# Mutating a minibinder against a lipoyl-binding domain-containing protein

The target is a lipoyl-binding domain-containing protein from Bacillus taeanensis.

Target sequence: MKQVIEALYSPCHGKVEEVYVKLGAYVYEWEKLFVIRTTEQIEEVSIGISGKISKLNIQKGDIVNPDMILAELEDDFVISGSD

Starting binder sequence: GAEKALKELKKLIDEFEKEAKKATSMDEFKILQKKFHNYRKMLKIILLKNPDDEKVISKVKNLYKELNIIIADLYKRLNPGSSAVATRQLILVQ

Predicted structure:
Amino acid sequence: MKQVIEALYSPCHGKVEEVYVKLGAYVYEWEKLFVIRTTEQIEEVSIGISGKISKLNIQKGDIVNPDMILAELEDDFVISGSD
Amino acid sequence: GAEKALKELKKLIDEFEKEAKKATSMDEFKILQKKFHNYRKMLKIILLKNPDDEKVISKVKNLYKELNIIIADLYKRLNPGSSAVATRQLILVQ
């Protein structure tokens, strides 16, 4: 069975300072989800779409980079033959 | 097939980018956001219909990246001080 998910990658190299979401939470596209401290600044991160967090791979204190999937999201779309 | 749909989507996304660069209001953003969601849906459908075609998968992922950058840049321009937007990508799960 095939499924398409939305993978969320870090926008930067840094350390996770805060995680405001839990597995299973519904999130809105411009709400702050994570705070990542970089060498230059603190980045507050949103995701740009809404949906449910189906996997959460990070916690406060983790080191992240742009190659890492921070979370996975099931968005609001239901893909069907009528669409 | 898939190549024709991707060529059409590329044209639509190129025009979407031009519209996004011109937009100056949240009313215009809402109109463009509807287009954004339509194009996201079309890309997901193409990916689901071509799960083993590496060329199609690569083209879908590139267009999805472009699309996400365009809407995020527009939102940030209209809403200075808003949060950074995570990089998003479609992943096909078996």
């Amino acid at each position: 069975m095939k499924q398409v998910i939305e993978a969320l990658y870090s926008p930067c190299h840094g350390k996770v300072e805060e995680v405001y979401v839990k597995l299973g939470a519904y999130v809105y596209e411009w709400e702050k989800l994570f705070v990542i401290r970089t060498t230059e600044q603190i980045e507050e991160v949103s995701i740009g779409i809404s949906g449910k967090i189906s996997k959460l791979n990070i916690q406060k204190g983790d080191i992240v980079n742009p190659d890492m999937i921070l979370a996975e999201l099931e968005d609001d779309f239901v893909i069907s033959g009528s669409d | 097939g898939a190549e024709k749909a991707l060529k059409e989507l590329k044209k639509l996304i190129d025009e979407f980018e031009k519209e996004a660069k011109k937009a100056t209001s949240m009313d215009e953003f809402k109109i463009l956001q509807k287009k954004f969601h339509n194009y996201r849906k079309m890309l997901k459908i193409i990916l689901l219909k071509n799960p083993d075609d590496e060329k199609v998968i690569s083209k879908v992922k590139n267009l999805y990246k472009e699309l996400n950058i365009i809407i995020a840049d527009l939102y940030k321009r209209l809403n200075p001080g808003s949060s950074a937007v995570a990089t998003r990508q479609l992943i096909l799960v078996q």

All structures and binding effects described here are predicted by computation, and none has been measured.

## 1. E15K

Glu15, in the binder's first helix, has no stable contact with the target. The mutant performs about as well in silico as the starting design, which remains the baseline. Lys15 finds no partner either, so the charge reversal probably lies too far from the interface to matter.

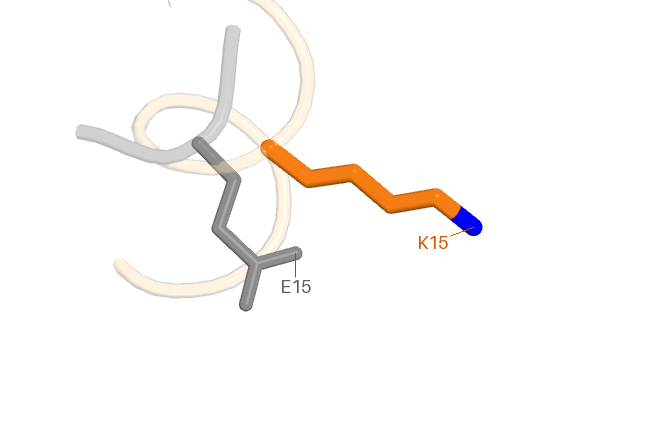
Close-up of E15K, with the old side chain gray and the new one orange; target residues, blue in these close-ups, are too distant to appear here. Here and below, any dashes link polar atoms that lie close in one sampled model; the text counts only contacts that most of the models share.

## 2. A84D/L90R

Binder Ala84, in a loop, forms backbone hydrogen bonds with target Glu44 and Ser46, while Leu90 in the binder's strand rests against target Val4. In silico, the mutant underperforms the baseline by a wide margin and is dropped. No reliable bound arrangement emerges, so its contacts are unknown. Adding charge at either closely fitted site could be costly.

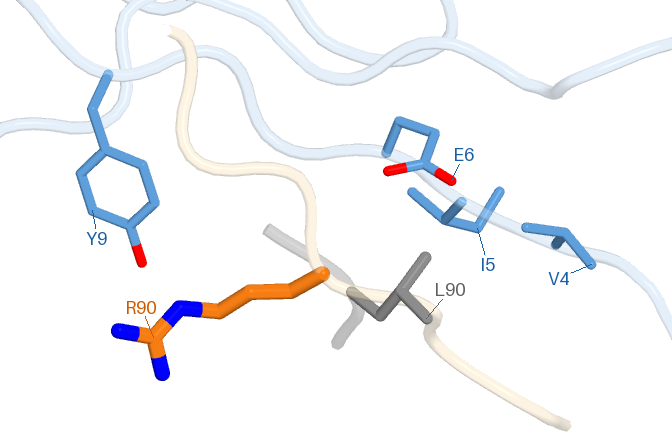
L90R beside target Val4, Ile5, Glu6 and Tyr9.

## 3. Y64L/I91L

Tyr64, in the binder's third helix, touches and hydrogen-bonds to target Glu6. Binder Ile91 pairs its backbone with target Ile5 and packs against Ile5 and Ala7. This pair underperforms in silico and is not kept. Leu64 loses Glu6, and Leu91 retains only Ala7. The missing hydroxyl may matter, as may the loss of a β-branched side chain, a shape that suits strands.

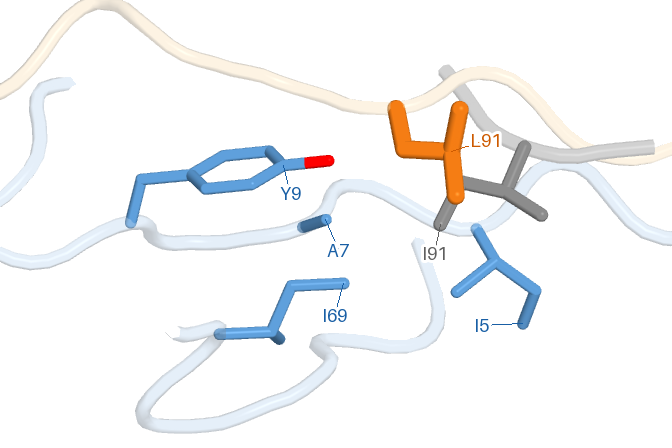
I91L with target Ile5, Ala7, Tyr9 and Ile69.

## 4. P51M/I91Q

Binder loop residue Pro51 lies against target Lys2, and binder Ile91 sits over target Ile5 and Ala7. The baseline stays, because the mutant underperforms it in silico. Met51 still touches Lys2, while Gln91 keeps the old contacts and adds a hydrogen bond to target Tyr9. The contacts do not explain the decline, though a looser loop or a polar amide on a nonpolar patch might.

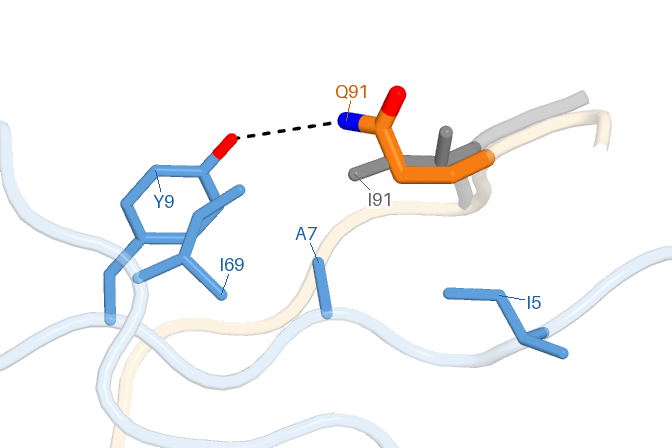
I91Q near target Ile5, Ala7, Tyr9 and Ile69.

## 5. A72S/L92I

Ala72 in the binder's third helix has no lasting target contact, and Leu92 in its strand only grazes target Lys2, Gln3 and Val4. The result in silico is roughly level with the baseline, and neither mutation is kept. Ser72 stays off the target, Ile92 settles against Lys2, and binder Leu48 loses target Gln3. These changes seem to have little net effect.

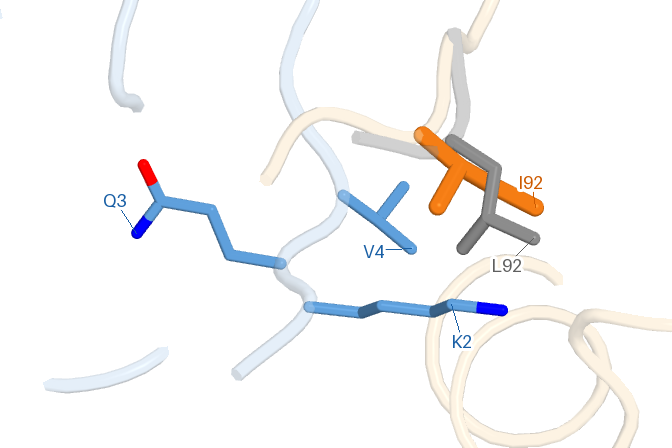
L92I alongside target Lys2, Gln3 and Val4.

## 6. Q33M/V85Q

Gln33, in the binder's second helix, hydrogen-bonds to target Glu29, and binder loop residue Val85 touches target Ile47. The mutant underperforms severely in silico and is discarded. Its placement on the target is too uncertain to give contacts. Methionine cannot replace the amide's hydrogen bond, and glutamine makes a nonpolar contact polar, so either could be responsible.

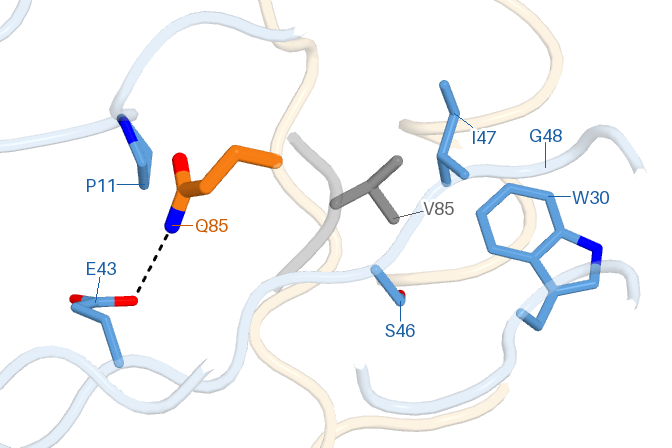
V85Q among target Pro11, Trp30, Glu43, Ser46, Ile47 and Gly48.

## 7. F36Y

Phe36, in the binder's second helix, leans on target Ile49. With this single mutation, the design outperforms the baseline in silico and replaces it. Tyr36 keeps the Ile49 contact, while binder Arg88 gains target Leu8 and loses its hydrogen bond to the backbone of target Ile47. The new hydroxyl has no evident partner, so the reason is unclear; it may suit a partly exposed edge of the hydrophobic patch.

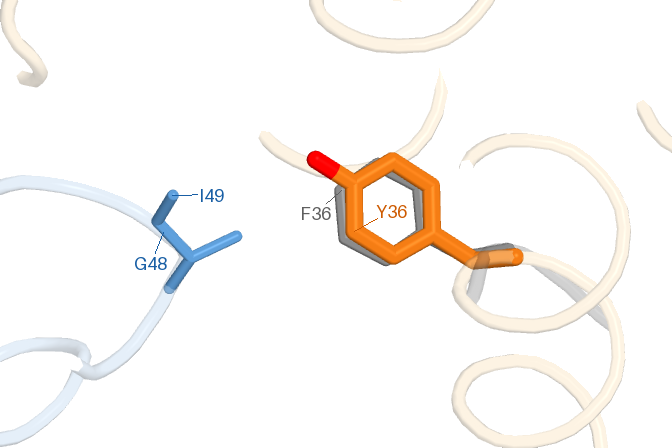
F36Y next to target Gly48 and Ile49.

## 8. D52E

Asp52 lies in a binder loop and makes no persistent target contact in the baseline, which now carries Tyr36. In silico the two designs are about even, so Asp52 stays. Glu52 also fails to engage the target, suggesting that extra reach with the same charge adds little.

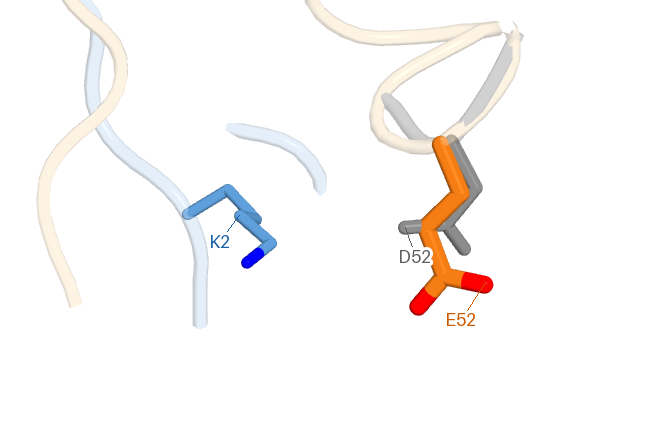
D52E near target Lys2.

## 9. Y64V

Binder Tyr64 meets target Glu6 through both packing and a hydrogen bond. Replacing it gives a mutant that greatly underperforms in silico and is set aside. Val64 hardly reaches Glu6, and binder Lys44 loses its salt bridge to that residue. Tyrosine probably helps organize the polar network around Glu6, which neither valine here nor leucine earlier has the length or hydroxyl to join.

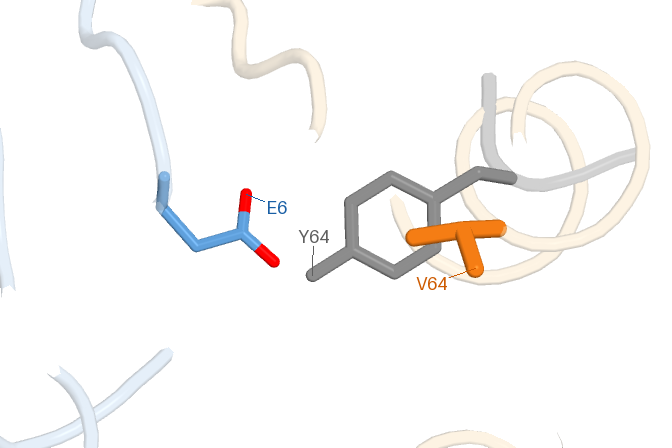
Y64V with target Glu6.

## 10. R88I/L92I

In the binder's strand, Arg88 forms a salt bridge with target Glu6 and lies against target Leu8, Ile47 and Ile49. Binder Leu92 now touches target Lys2. The mutant outperforms the baseline in silico, and both mutations carry forward.

Ile88 gives up the salt bridge but packs against Glu6, Ile47 and Ile49, while Ile92 stays on Lys2. A compact, strand-favoring hydrophobe plausibly suits the largely nonpolar site around position 88. L92I made little difference when paired with A72S, which hints at R88I, but neither is tested alone.

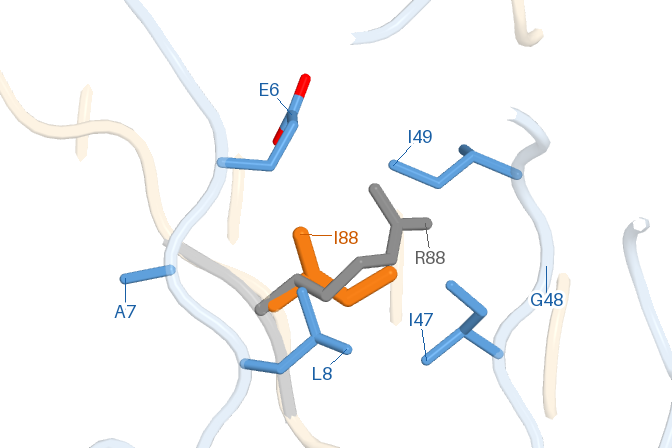
R88I among target Glu6, Ala7, Leu8, Ile47, Gly48 and Ile49.

## 11. R40Y/Q94D

Arg40, in the binder's second helix, forms salt bridges with target Glu6 and Asp75 and touches Ile49. The binder's terminal Gln94 rests on target Lys2. In silico this combination underperforms, leaving the baseline unchanged. Tyr40 keeps Ile49 and hydrogen-bonds to Asp75, and Asp94 forms a salt bridge with Lys2, but binder Tyr64 loses Glu6. Removing a positive charge between the target's acids may outweigh the new terminal pairing.

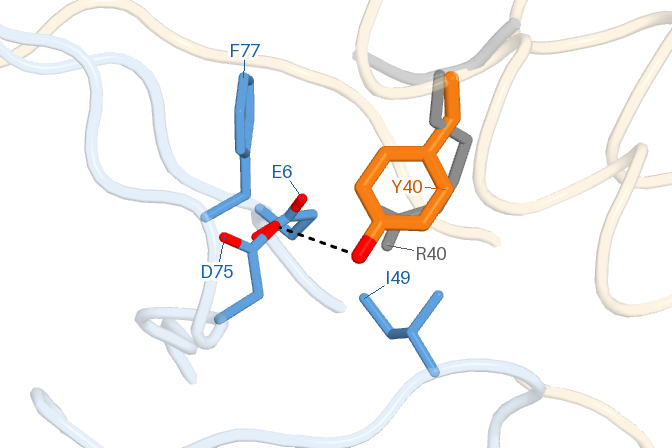
R40Y with target Glu6, Ile49, Asp75 and Phe77.

## 12. L48G/I88F

Leu48, in the binder's second helix, contacts target Lys2, Val4 and Ile79 through Gly81. Binder Ile88 covers target Glu6, Ile47 and Ile49. The mutant underperforms in silico and is not adopted. Gly48 merely brushes Val4. Phe88 trades Glu6 for target Ala7 and Leu8, and binder Ala84 loses its backbone bonds to target Glu44 and Ser46. Lost helix packing, a bulky ring displacing the loop, or both could account for this.

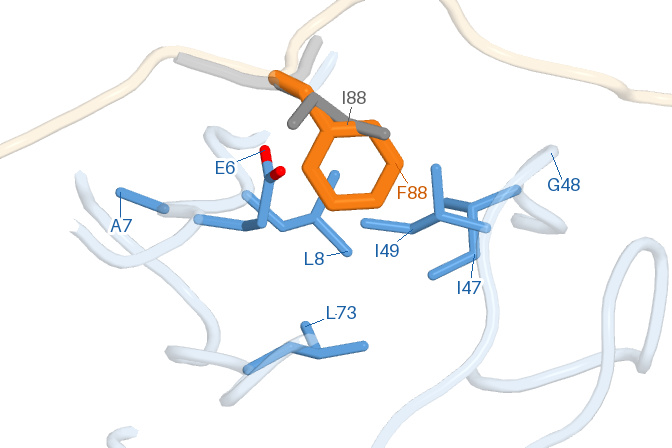
I88F among target residues including Glu6, Ala7, Leu8, Ile47 and Ile49.

## 13. F29L/R40K

In the binder's second helix, Phe29 lies against target Trp30, and Arg40 bridges target Glu6 and Asp75 while touching Ile49. A large drop follows: the mutant underperforms in silico and is rejected. Leu29 scarcely meets Trp30, and Lys40 keeps both salt bridges but loses Ile49. Preserving hydrophobicity and charge is apparently insufficient when both replacements offer less packing surface.

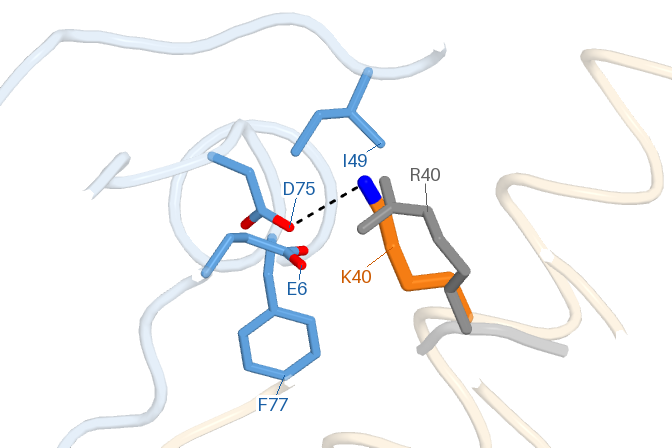
R40K beside target Glu6, Ile49, Asp75 and Phe77.

## 14. H37Y/V93E

His37, in the binder's second helix, skims target Glu29, Gly48, Ile49 and Phe77. Binder Val93 pairs its backbone with target Gln3 and touches Ile5. The mutant heavily underperforms the baseline in silico and goes no further.

Tyr37 hydrogen-bonds to target Glu29 and the backbone of Ser50, while binder Gln33 loses Glu29. Glu93 keeps the old contacts but sits near target Glu72, and binder Ile91 loses its packing against Ile5 and Glu72. Repulsion between the acids is a plausible cause, although Tyr37 may contribute.

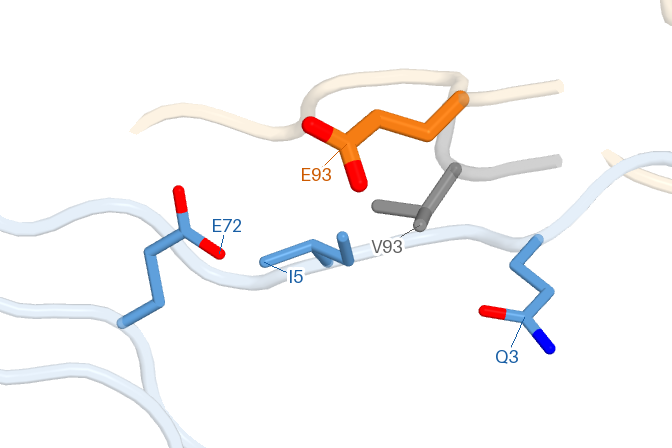
V93E with target Gln3, Ile5 and Glu72.

## 15. R40K/L47I

Binder Arg40 engages target Glu6, Asp75 and Ile49, and Leu47 on the same helix touches target Val4. Changed together, they yield a mutant that underperforms in silico, so the baseline holds. Ile47 preserves the Val4 contact, but Lys40 retains only Asp75. Both Lys40 mutants lose Ile49, suggesting that arginine's longer, flat-ended side chain fits better, though each includes a second mutation.

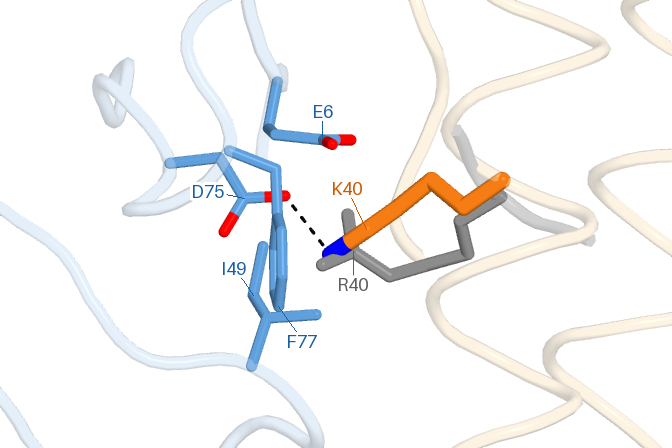
R40K near target Glu6, Ile49, Asp75 and Phe77.

## 16. K76L/T87G

Lys76, in the binder's third helix, has no regular target partner, while Thr87 at the start of its strand pairs backbones with target Tyr9. In silico, the mutant outperforms the baseline and takes its place.

Leu76 remains off the target, and Gly87 keeps the Tyr9 bond. Elsewhere, binder Gln33 and His37 gain hydrogen bonds to target Trp30 and Glu29 respectively, and binder Ala84 reaches target Glu43. Glycine may ease the turn into the strand, or leucine may stabilize the helix; the contacts cannot separate the two.

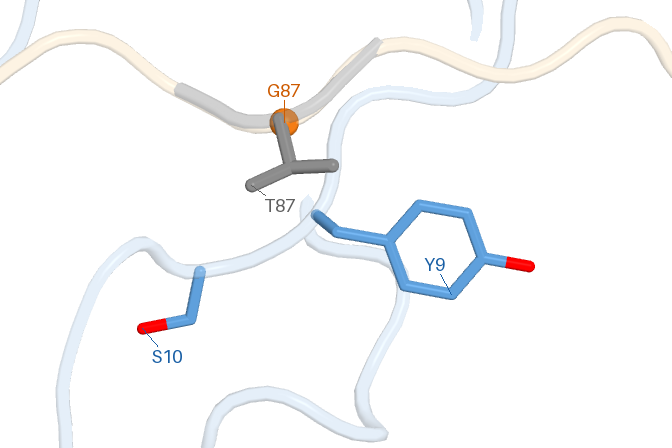
T87G beside target Tyr9 and Ser10.

## 17. Q33K/A86E

Binder Gln33 now hydrogen-bonds to target Glu29 and Trp30, and binder loop residue Ala86 pairs backbones with target Ser46. This mutant underperforms in silico and is dropped. Lys33 forms a salt bridge with Glu29 but loses Trp30. Glu86 disengages, and binder Ala84 loses target Pro11, Glu43 and Glu44. Disturbing the loop may cost more than the salt bridge returns.

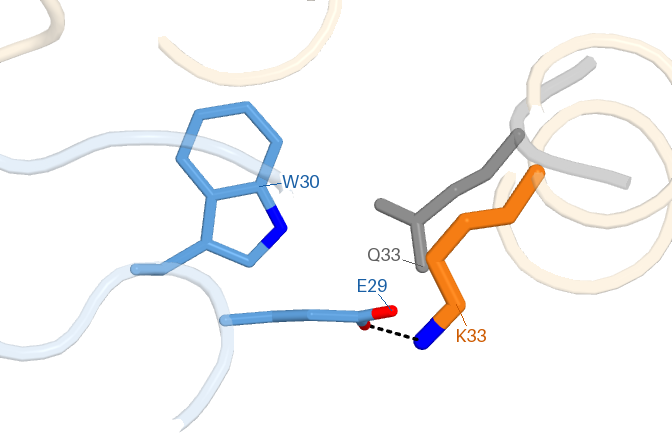
Q33K with target Glu29 and Trp30.

## 18. L47R/I88V

Binder Leu47 touches target Val4, and binder Ile88 sits against target Glu6, Ile47 and Ile49. The mutant roughly ties the baseline in silico and is not carried forward. Arg47 has no stable target contact, while Val88 keeps Glu6 and exchanges the two isoleucines for target Leu8. The Leu47 contact seems dispensable in this setting, and a smaller β-branched residue appears tolerable at position 88.

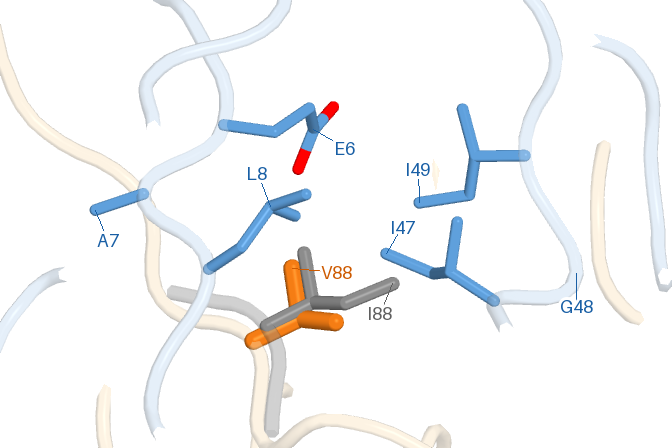
I88V among target Glu6, Ala7, Leu8, Ile47, Gly48 and Ile49.

## The final design and what the target favors

The best design is mutant 16, which carries F36Y/K76L/T87G/R88I/L92I. It far outperforms the starting design in silico, and its interface is predicted with confidence.

Final binder sequence: GAEKALKELKKLIDEFEKEAKKATSMDEFKILQKKYHNYRKMLKIILLKNPDDEKVISKVKNLYKELNIIIADLYLRLNPGSSAVAGIQLIIVQ

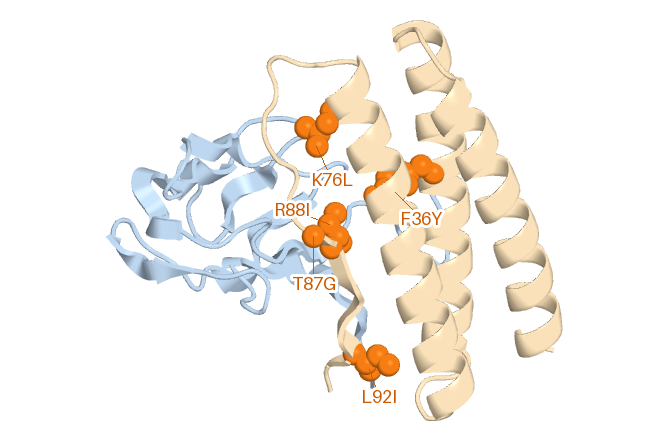
The final complex, with the target pale blue, the binder pale orange and side chains that differ from the start as orange spheres.

The predictions favor a binder that lays a strand along target Gln3, Ile5, Ala7 and Tyr9 and covers the neighboring surface with helices. In the strand, they favor β-branched hydrophobes: isoleucine or perhaps valine at binder position 88, with Ile91 and Val93. Binder position 92 accepts leucine or isoleucine, and position 87 can pair without a side chain. Small residues at binder positions 84 and 86 appear to preserve the loop's backbone bonds to target Glu44 and Ser46.

On the helices, the predictions favor binder Arg40, Lys44 and Tyr64 around the target's acidic Glu6 and Asp75, although Lys44 is never varied. They also favor binder Tyr36 against target Ile49, an aromatic ring at binder position 29 against target Trp30, and a hydrogen-bonding binder Gln33 beside target Glu29. The two tyrosines have the clearest support, from single mutations; the other preferences are inferred from paired changes.

The same predictions argue against shortening binder Tyr64, replacing Arg40 even with lysine, stripping the side chain from Leu48 or putting a large ring at position 88. They also discourage charged or polar substitutions at binder positions 84 to 86, 90 and 91, and an acid facing target Glu72. An added hydrogen bond or salt bridge does not by itself ensure better predicted binding, particularly when existing packing or backbone pairing is lost.